# Side-chain replacements in a nanobody designed against a head decoration protein

Target, a head decoration protein from Eubacteriales: MSRTAFSQVDEYIPDNLIAGNTHPIDTKGFDLAVGTGTLVRGTLINKDGAICNKVGDVIDQPRGILANDATLSSTTITPSLIYISGDFRASEIIVGADVKVADFERELRMLGMFLK

Starting nanobody (VHH): EVQLVESGGGLVQPGGSLRLSCAASGRTFSTDIAGWYRQAPGKGRELVAGILVSSGLIGYADSVKGRFTISRDNAKNTLYLQMNSLRPEDTAVYYCAFIYYRLSGRTVYSYYYWGQGTLVTVSS

Modelled complex:
């Protein structure tokens, strides 16, 4: 009897975001701000539900890392899920165009999210 | 589409003040950064001041901090830059900018909407 070679492929295909299990992985429901387009798994989310960025001498406060892709609405918030602790691969985290992931390393570590 | 119209530039003596305005129309609600940039002759555009729209946080370039104040009137859809203690090195064309980000896969695209600019000349 032939079956697909990929019976759990989606669940096992590495997305590369999770970098290990040294620290507990935890998630929380979190509303994404109104906006346009799609945010992808691994996007760093600020305390107000948008991608982390900076402007001039001030930088966003990160809250967590988006766990699942989300399509934003221009008129309503988008309920979603973020990681609030764990070990994460820095190369898989997405931030705004004016920042680097490294700019958030210390605050993420204080929150329980460790970049590798 | 976003349309931006700057006003308020002019000639001013060192130590003087100017207030720039940027009237915005269109889809400003999806904007990620609203800000002022400037371009002096022979130089690239540089950030002067900006607002992270989602958080309301306000940032400045080091060269203007303490002298310039950005503000926004959401009811009038207008962005302001109050410029005090002006110096000759502040001479530039000042541009209002609205910036939004869009992801395509894992790539972040930046879309910039610029006004046409308003000239500020600080000269004795």
């Amino acid at each position: 009897m032939s079956r697909t070679a990929f019976s759990q492929v989606d669940e096992y295909i590495p997305d590369n975001l999770i970098a290990g299990n040294t620290h507990p992985i935890d998630t929380k429901g979190f509303d994404l701000a109104v906006g346009t387009g799609t945010l992808v798994r691994g996007t760093l989310i600020n305390k107000d539900g948008a991608i982390c960025n900076k402007v001039g001498d001030v930088i966003d406060q990160p809250r967590g890392i988006l766990a699942n892709d989300a399509t934003l609405s221009s008129t309503t918030i988008t309920p979603s899920l973020i990681y609030i602790s764990g070990d994460f691969r820095a190369s898989e985290i997405i931030v705004g165009a004016d920042v680097k992931v490294a700019d958030f390393e210390r605050e993420l570590r204080m929150l329980g999210m460790f970049l590798k | 589409e976003v349309q931006l119209v700057e006003s308020g530039g002019g000639l001013v003596q060192p130590g003087g003040s100017l207030r720039l305005s940027c009237a915005a129309s269109g889809r400003t609600f999806s904007t990620d950064i609203a800000g002022w940039y400037r371009q002096a002759p022979g130089k690239g555009r540089e950030l002067v001041a900006g607002i992270l729209v989602s958080s309301g946080l306000i940032g400045y370039a080091d060269s203007v901090k303490g002298r310039f104040t950005i503000s926004r009137d959401n009811a009038k859809n207008t962005l302001y830059l109050q410029m005090n203690s002006l110096r000759p090195e502040d001479t530039a064309v000042y541009y209002c900018a609205f910036i939004y980000y869009r992801l395509s896969g894992r790539t972040v695209y930046s879309y910039y909407y610029w006004g046409q600019g308003t000239l500020v000349t600080v000269s004795s």

The site consists mostly of target loops, spanning Gly35 to Asp60 and Glu92 to Asp98. The binder's CDR2 and nearby framework face target Asn46 and the stretch from Asn53 to Asp60. Its CDR3 reaches a hydrophobic patch formed by target Leu39, Val40 and Ile94, along with the acidic Glu92 and Asp98. Numbering is sequential along each chain and follows no antibody scheme.

Every structure and effect reported here is computed, not measured. Each design is built from and compared with the baseline, the best design up to that point.

## 1. I58T/L103I

Taken together, I58T/L103I is predicted to favor binding. In CDR3, Ile103 lies against target Leu39, Val40 and Ile94, as leucine did. In CDR2, Thr58 only grazes target Val58, like the isoleucine before it. The branching of Ile103 may suit the hydrophobic patch better, but the unchanged contacts do not show which replacement matters. This design becomes the baseline.

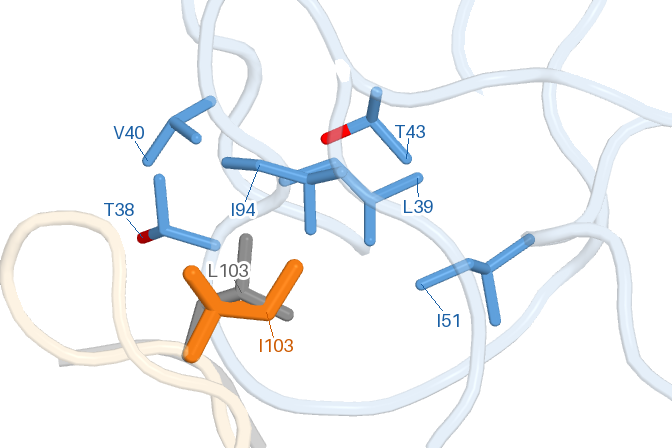
L103I beside target Leu39, Val40 and Ile94, with the old side chain gray, the new one orange and target residues blue. The close-ups each come from a single predicted structure, whose polar contacts are dashed; the text goes by what most predictions agree on, which may be fewer bonds.

## 2. R102N/R106E

R102N/R106E amounts to a large predicted loss for binding, with no reliable bound pose. In the baseline, binder Arg102 has no consistent contact, whereas Arg106 forms a salt bridge with target Glu92, hydrogen-bonds to the backbone of Arg41 and Glu92, and rests on Ile94. Glutamate would turn that attraction into repulsion, a plausible cause, although R102N may contribute. The baseline stands.

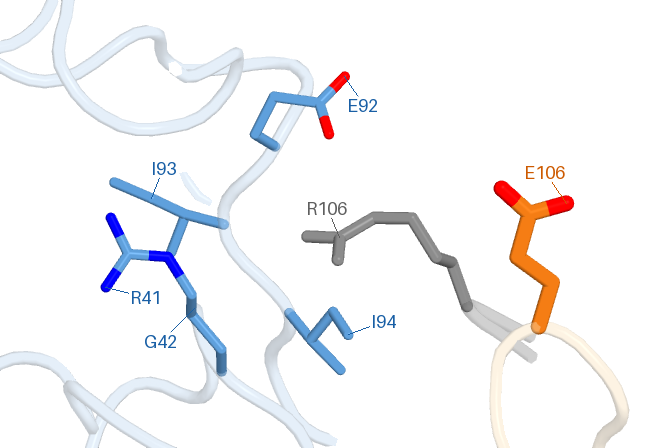
R106E laid onto the baseline pose, near target Arg41, Glu92 and Ile94.

## 3. L52I/V108T

With L52I/V108T installed, the nanobody is predicted to be an equivalent binder. In CDR2, Ile52 keeps leucine's contacts with target Lys54 and Val55 and trades Asn53 for Asp60. In CDR3, threonine replaces a loosely touching valine, hydrogen-bonds to the backbone of target Val95 and packs against Gly96 and Ala97. Binder Ile33 also reaches target Val55. The extra contacts bring no clear benefit, and neither replacement is kept.

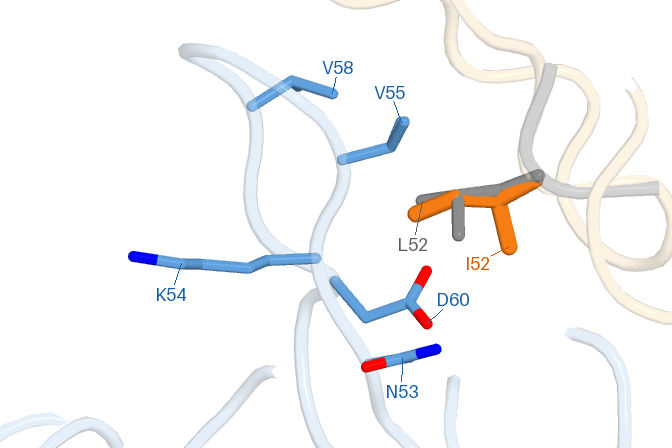
L52I among target Asn53, Lys54, Val55 and Asp60.

## 4. S30H/T58M/Y101H

One would expect S30H/T58M/Y101H to bind about as tightly as the baseline. In CDR1, His30 contacts target Val34 and Gly35, hydrogen-bonding to the Val34 backbone, where serine touched Thr36. Binder Met58 remains peripheral. In CDR3, His101 keeps tyrosine's hydrogen bond to target Asn53 but loses the one to Asp98 and the packing against Asn53 and Ala97. Either these changes matter little or they offset one another. The baseline is unchanged.

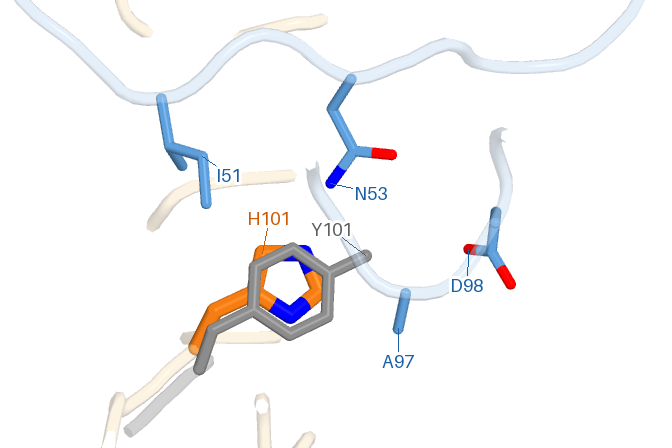
Y101H near target Asn53, Ala97 and Asp98.

## 5. T58K

Taken on its own, T58K appears binding-neutral in the prediction. The binder's lysine only brushes target Asp57 and Val58 and forms no salt bridge. A side chain so far toward the edge of the interface probably has little influence on it. Thr58 is retained.

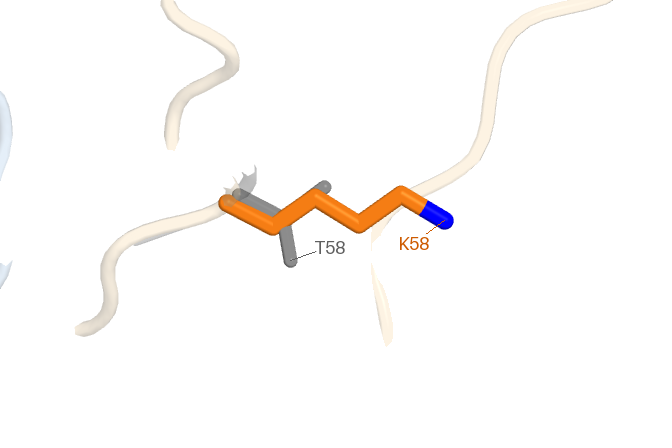
T58K, with no target residue close enough to be drawn.

## 6. L57N/Y101E/R106W

L57N/Y101E/R106W registers as a large loss in predicted binding. Binder Asn57 gives up most of leucine's packing against target Val58, though binder Leu52 now reaches that residue. Glu101 hydrogen-bonds to target Asn53 and the Ala97 backbone but brings negative charge close to Asp98. Trp106 retains contact with target Ile94 without arginine's salt bridge or hydrogen bonds. Charge repulsion and reduced packing are both plausible causes, and the three replacements cannot be separated. None is kept.

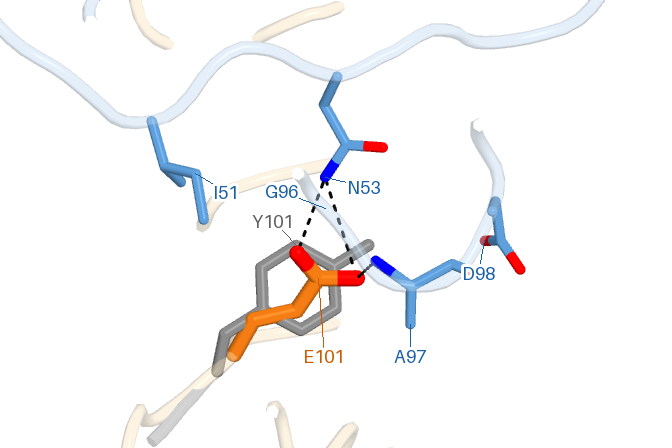
Y101E near target Asn53, Gly96, Ala97 and Asp98.

## 7. G50F/Y101S

With G50F/Y101S installed, the nanobody is predicted to be a far inferior binder, and its position on the target becomes uncertain. Binder Gly50, in CDR2, lies just within reach of target Val55, where a phenyl ring may not fit. Ser101 may also be too short to reach target Asn53 as tyrosine does. The baseline holds.

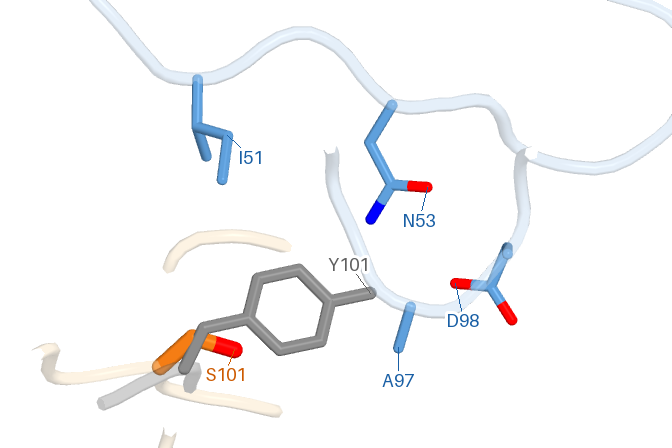
Y101S laid onto the baseline pose, near target Asn53, Ala97 and Asp98.

## 8. G50A/R102S/G105A

One would expect G50A/R102S/G105A to bind much more weakly than the baseline. Neither Ser102 nor Ala105 in CDR3 contacts the target consistently. Binder Ala50 and Ile33 now pack against target Val55, but framework Leu47 loses that contact, and framework Tyr60 loses its backbone-to-backbone hydrogen bond with target Asp57. Even a methyl group at position 50 may displace this target loop, although the other replacements could share responsibility. The design is discarded.

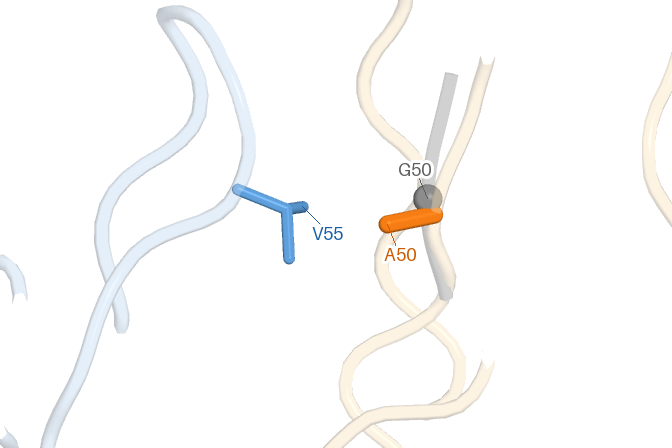
G50A beside target Val55.

## 9. G50P/S54A

As a pair, G50P/S54A is predicted to disfavor binding strongly, and no dependable pose emerges. Proline adds bulk opposite target Val55 and restricts the binder's backbone. Ala54 lacks the hydroxyl through which serine hydrogen-bonds to target Asn46. Either could unsettle CDR2, and neither is carried forward.

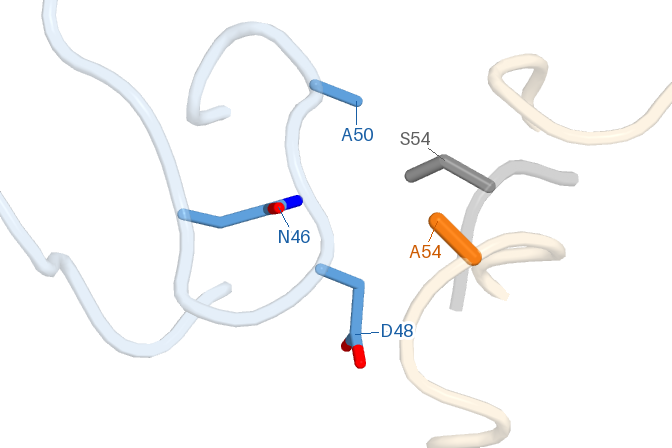
S54A near target Asn46, Asp48 and Ala50.

## 10. Y101Q

Y101Q represents a predicted gain for binding. Glutamine preserves the hydrogen bond to target Asn53 while giving up tyrosine's bond to Asp98 and its packing against Asn53 and Ala97. Elsewhere, binder Ile33 gains contact with target Val55, and binder Val108 with Ala97. A slim, neutral amide may let these neighbors settle closer, although the contacts alone do not establish why it outperforms the rings of tyrosine and histidine. This design becomes the baseline.

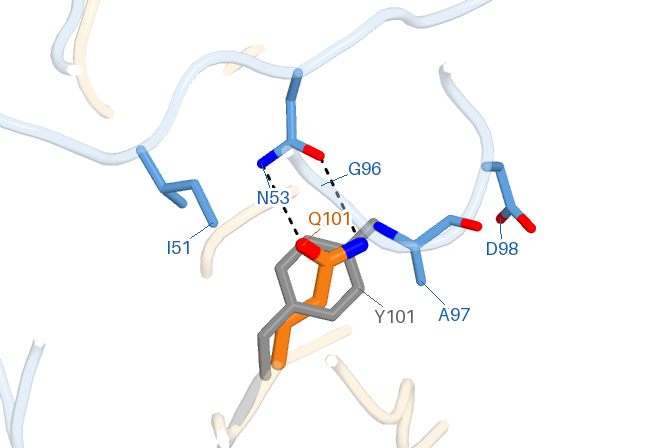
Y101Q near target Asn53, Gly96, Ala97 and Asp98.

## 11. L52I/G105F/V108T

With L52I/G105F/V108T installed, the nanobody is predicted to be a superior binder. Ile52 touches the same target residues as leucine: Asn53, Lys54, Val55 and Asp60. Thr108 keeps valine's packing against target Gly96 and Ala97 and adds a hydrogen bond to the Val95 backbone. Phe105 makes no consistent contact, where glycine grazed target Val40, and binder Ile33 shifts from target Val55 to Asn53.

Because L52I/V108T was neutral in design 3, the gain may depend on Phe105 shaping CDR3 or on the presence of Gln101. The contacts do not settle this. All three replacements enter the baseline.

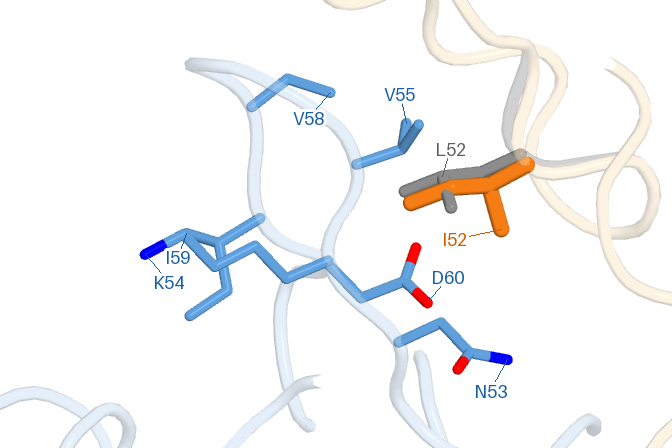
L52I among target Asn53, Lys54, Val55, Val58 and Asp60.

## 12. G50W

One would expect G50W to bind far more weakly than the baseline, and the complex has no reliable pose. This single replacement isolates binder position 50, where glycine leaves room for target Val55. Together with the losses in designs carrying alanine, proline and phenylalanine here, it suggests that the target loop needs the space a side chain would occupy. Gly50 stays.

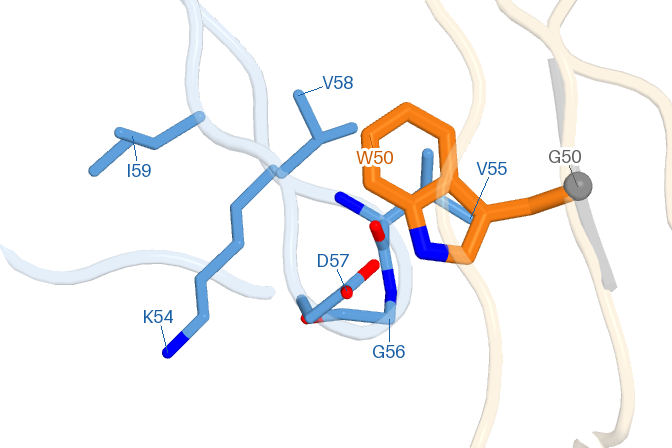
G50W laid onto the baseline pose, beside the target loop from Lys54 to Ile59.

## 13. I103T/S110A/Y112K

In combination, I103T/S110A/Y112K is predicted to disfavor binding strongly, leaving the pose unresolved. Binder Ser110 and Tyr112 only skim the target near Asp98, whereas Ile103 sits on Leu39, Val40 and Ile94. Placing a smaller, polar threonine on this hydrophobic patch is the likeliest cause, though its effect is not isolated. The baseline stands.

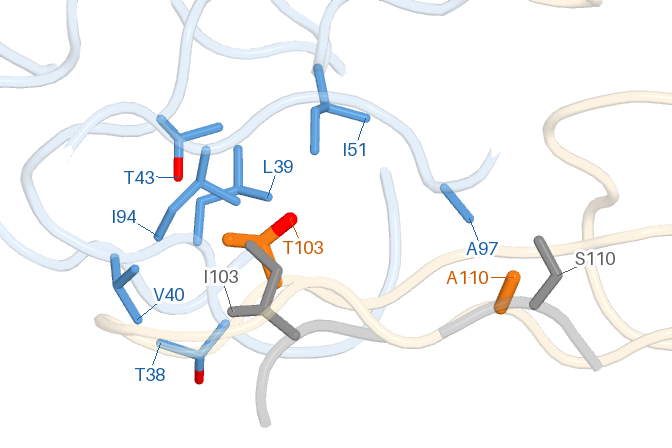
I103T and S110A laid onto the baseline pose, with target Leu39, Val40, Ile94 and Ala97.

## 14. T58K/Y109E/S110A

T58K/Y109E/S110A amounts to a large predicted loss for binding, with no trustworthy pose. T58K was neutral alone, which points toward the two CDR3 replacements. Binder Tyr109 and Ser110 touch the target only lightly, around Ala97 and Asp98, so lost contacts explain little. Glu109 may be repelled by target Asp98, or either replacement may alter the shape of CDR3. None is kept.

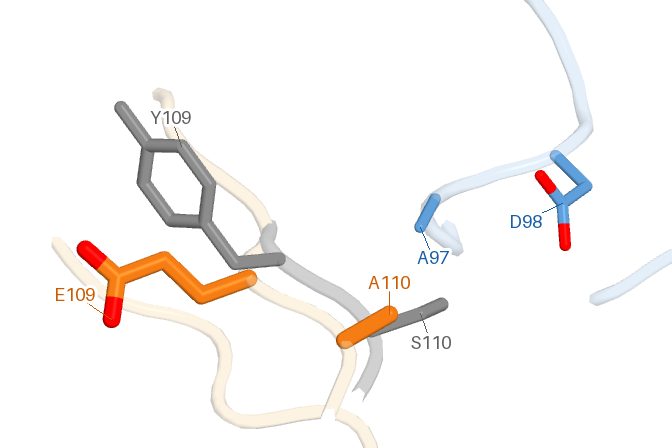
S110A and Y109E laid onto the baseline pose, near target Ala97 and Asp98.

## 15. T58Y/R106I

With T58Y/R106I installed, the nanobody is predicted to be an equivalent binder. Tyr58 stays at the margin, near target Asp57 and Val58. Ile106 preserves packing against target Ile94 but loses arginine's salt bridge to Glu92 and its hydrogen bonds to the target backbone. Those polar contacts therefore seem dispensable here, and their loss alone is unlikely to explain designs 2 and 6. The baseline is unchanged.

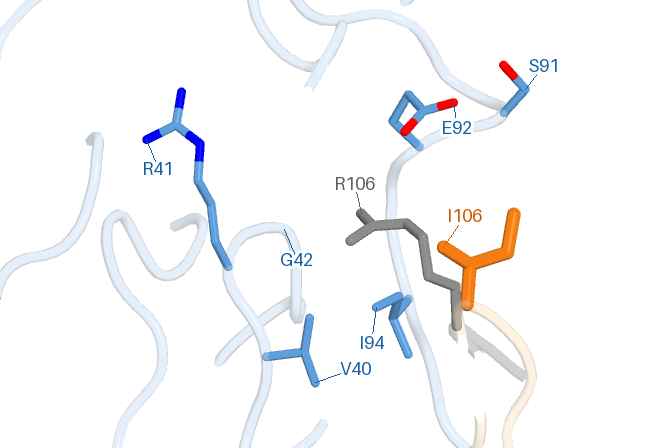
R106I near target Arg41, Glu92 and Ile94.

## 16. I52N/Y109D

One would expect I52N/Y109D to bind much more weakly than the baseline, and no convincing pose is found. Asn52 puts a polar amide where isoleucine packs against target Asn53, Lys54, Val55 and Asp60. Asp109, like the glutamate in design 14, introduces an acid near target Ala97 and Asp98. Either could account for the loss, and both are dropped.

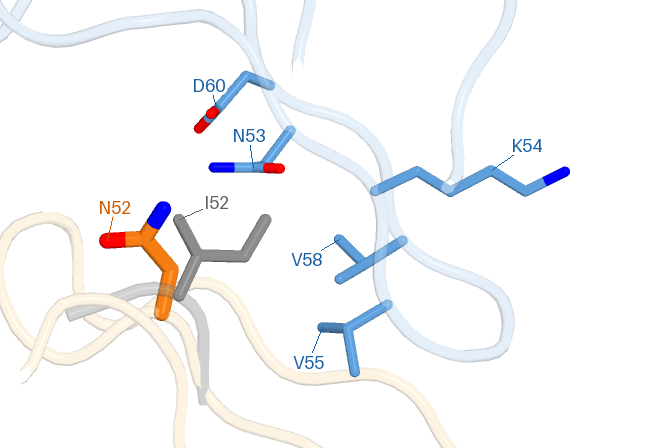
I52N laid onto the baseline pose, among target Asn53, Lys54, Val55 and Asp60.

## 17. L57F/I103R

Taken together, L57F/I103R is predicted to disfavor binding strongly, and the pose is again uncertain. Arg103 would bring a long, charged side chain onto target Leu39, Val40 and Ile94, a poor chemical match. Binder Phe57 may also be too bulky for the spot where leucine meets target Val58. The baseline is retained.

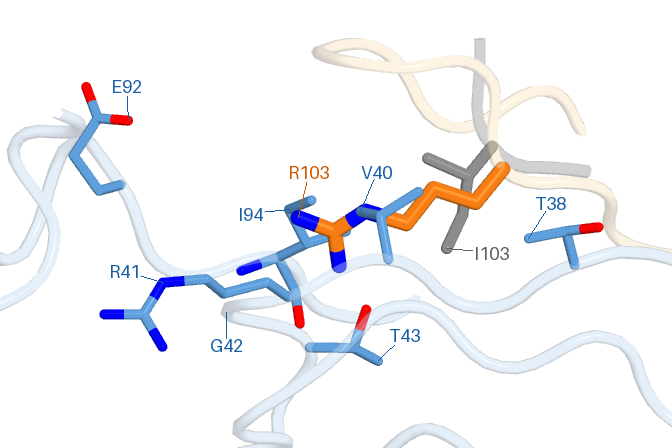
I103R laid onto the baseline pose, near target Val40, Arg41, Glu92 and Ile94.

## The best design and what the target favors

Design 11 is the best overall. It carries L52I/I58T/Y101Q/L103I/G105F/V108T, has a confidently modelled interface, and is predicted to bind far better than the starting nanobody.

Final sequence: EVQLVESGGGLVQPGGSLRLSCAASGRTFSTDIAGWYRQAPGKGRELVAGIIVSSGLTGYADSVKGRFTISRDNAKNTLYLQMNSLRPEDTAVYYCAFIYQRISFRTTYSYYYWGQGTLVTVSS

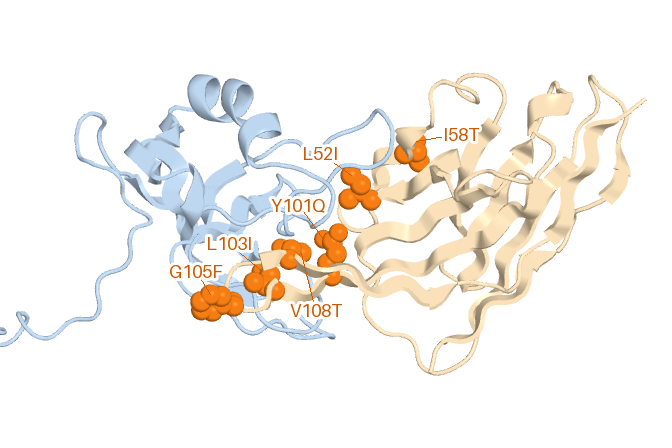
The final complex, with the target pale blue, the binder pale orange and side chains that differ from the start as orange spheres.

The predictions favor aliphatic side chains on the target's hydrophobic surfaces: isoleucine or leucine at binder position 103 for Leu39, Val40 and Ile94, the same at position 52 for the loop around Val55, and leucine at position 57 for Val58. Binder position 50 is best left as glycine, which appears to let that loop approach framework Leu47 and Tyr60.

Around this packing, the favored design places neutral hydrogen-bonding groups. Binder Gln101, the only replacement shown to help on its own, meets target Asn53. Ser54 meets target Asn46, Ser55 meets Asp60, and Thr108 meets the Val95 backbone. Framework Lys65 pairs with target Asp57. Binder position 106 accepts arginine or isoleucine against target Ile94, and position 58 tolerates varied chemistry.

The predictions argue most directly against bulk at binder position 50. On evidence from combined replacements, they also disfavor polar or charged residues at positions 52 and 103, and acidic residues at 101, 106 and 109, which lie near target Glu92 or Asp98.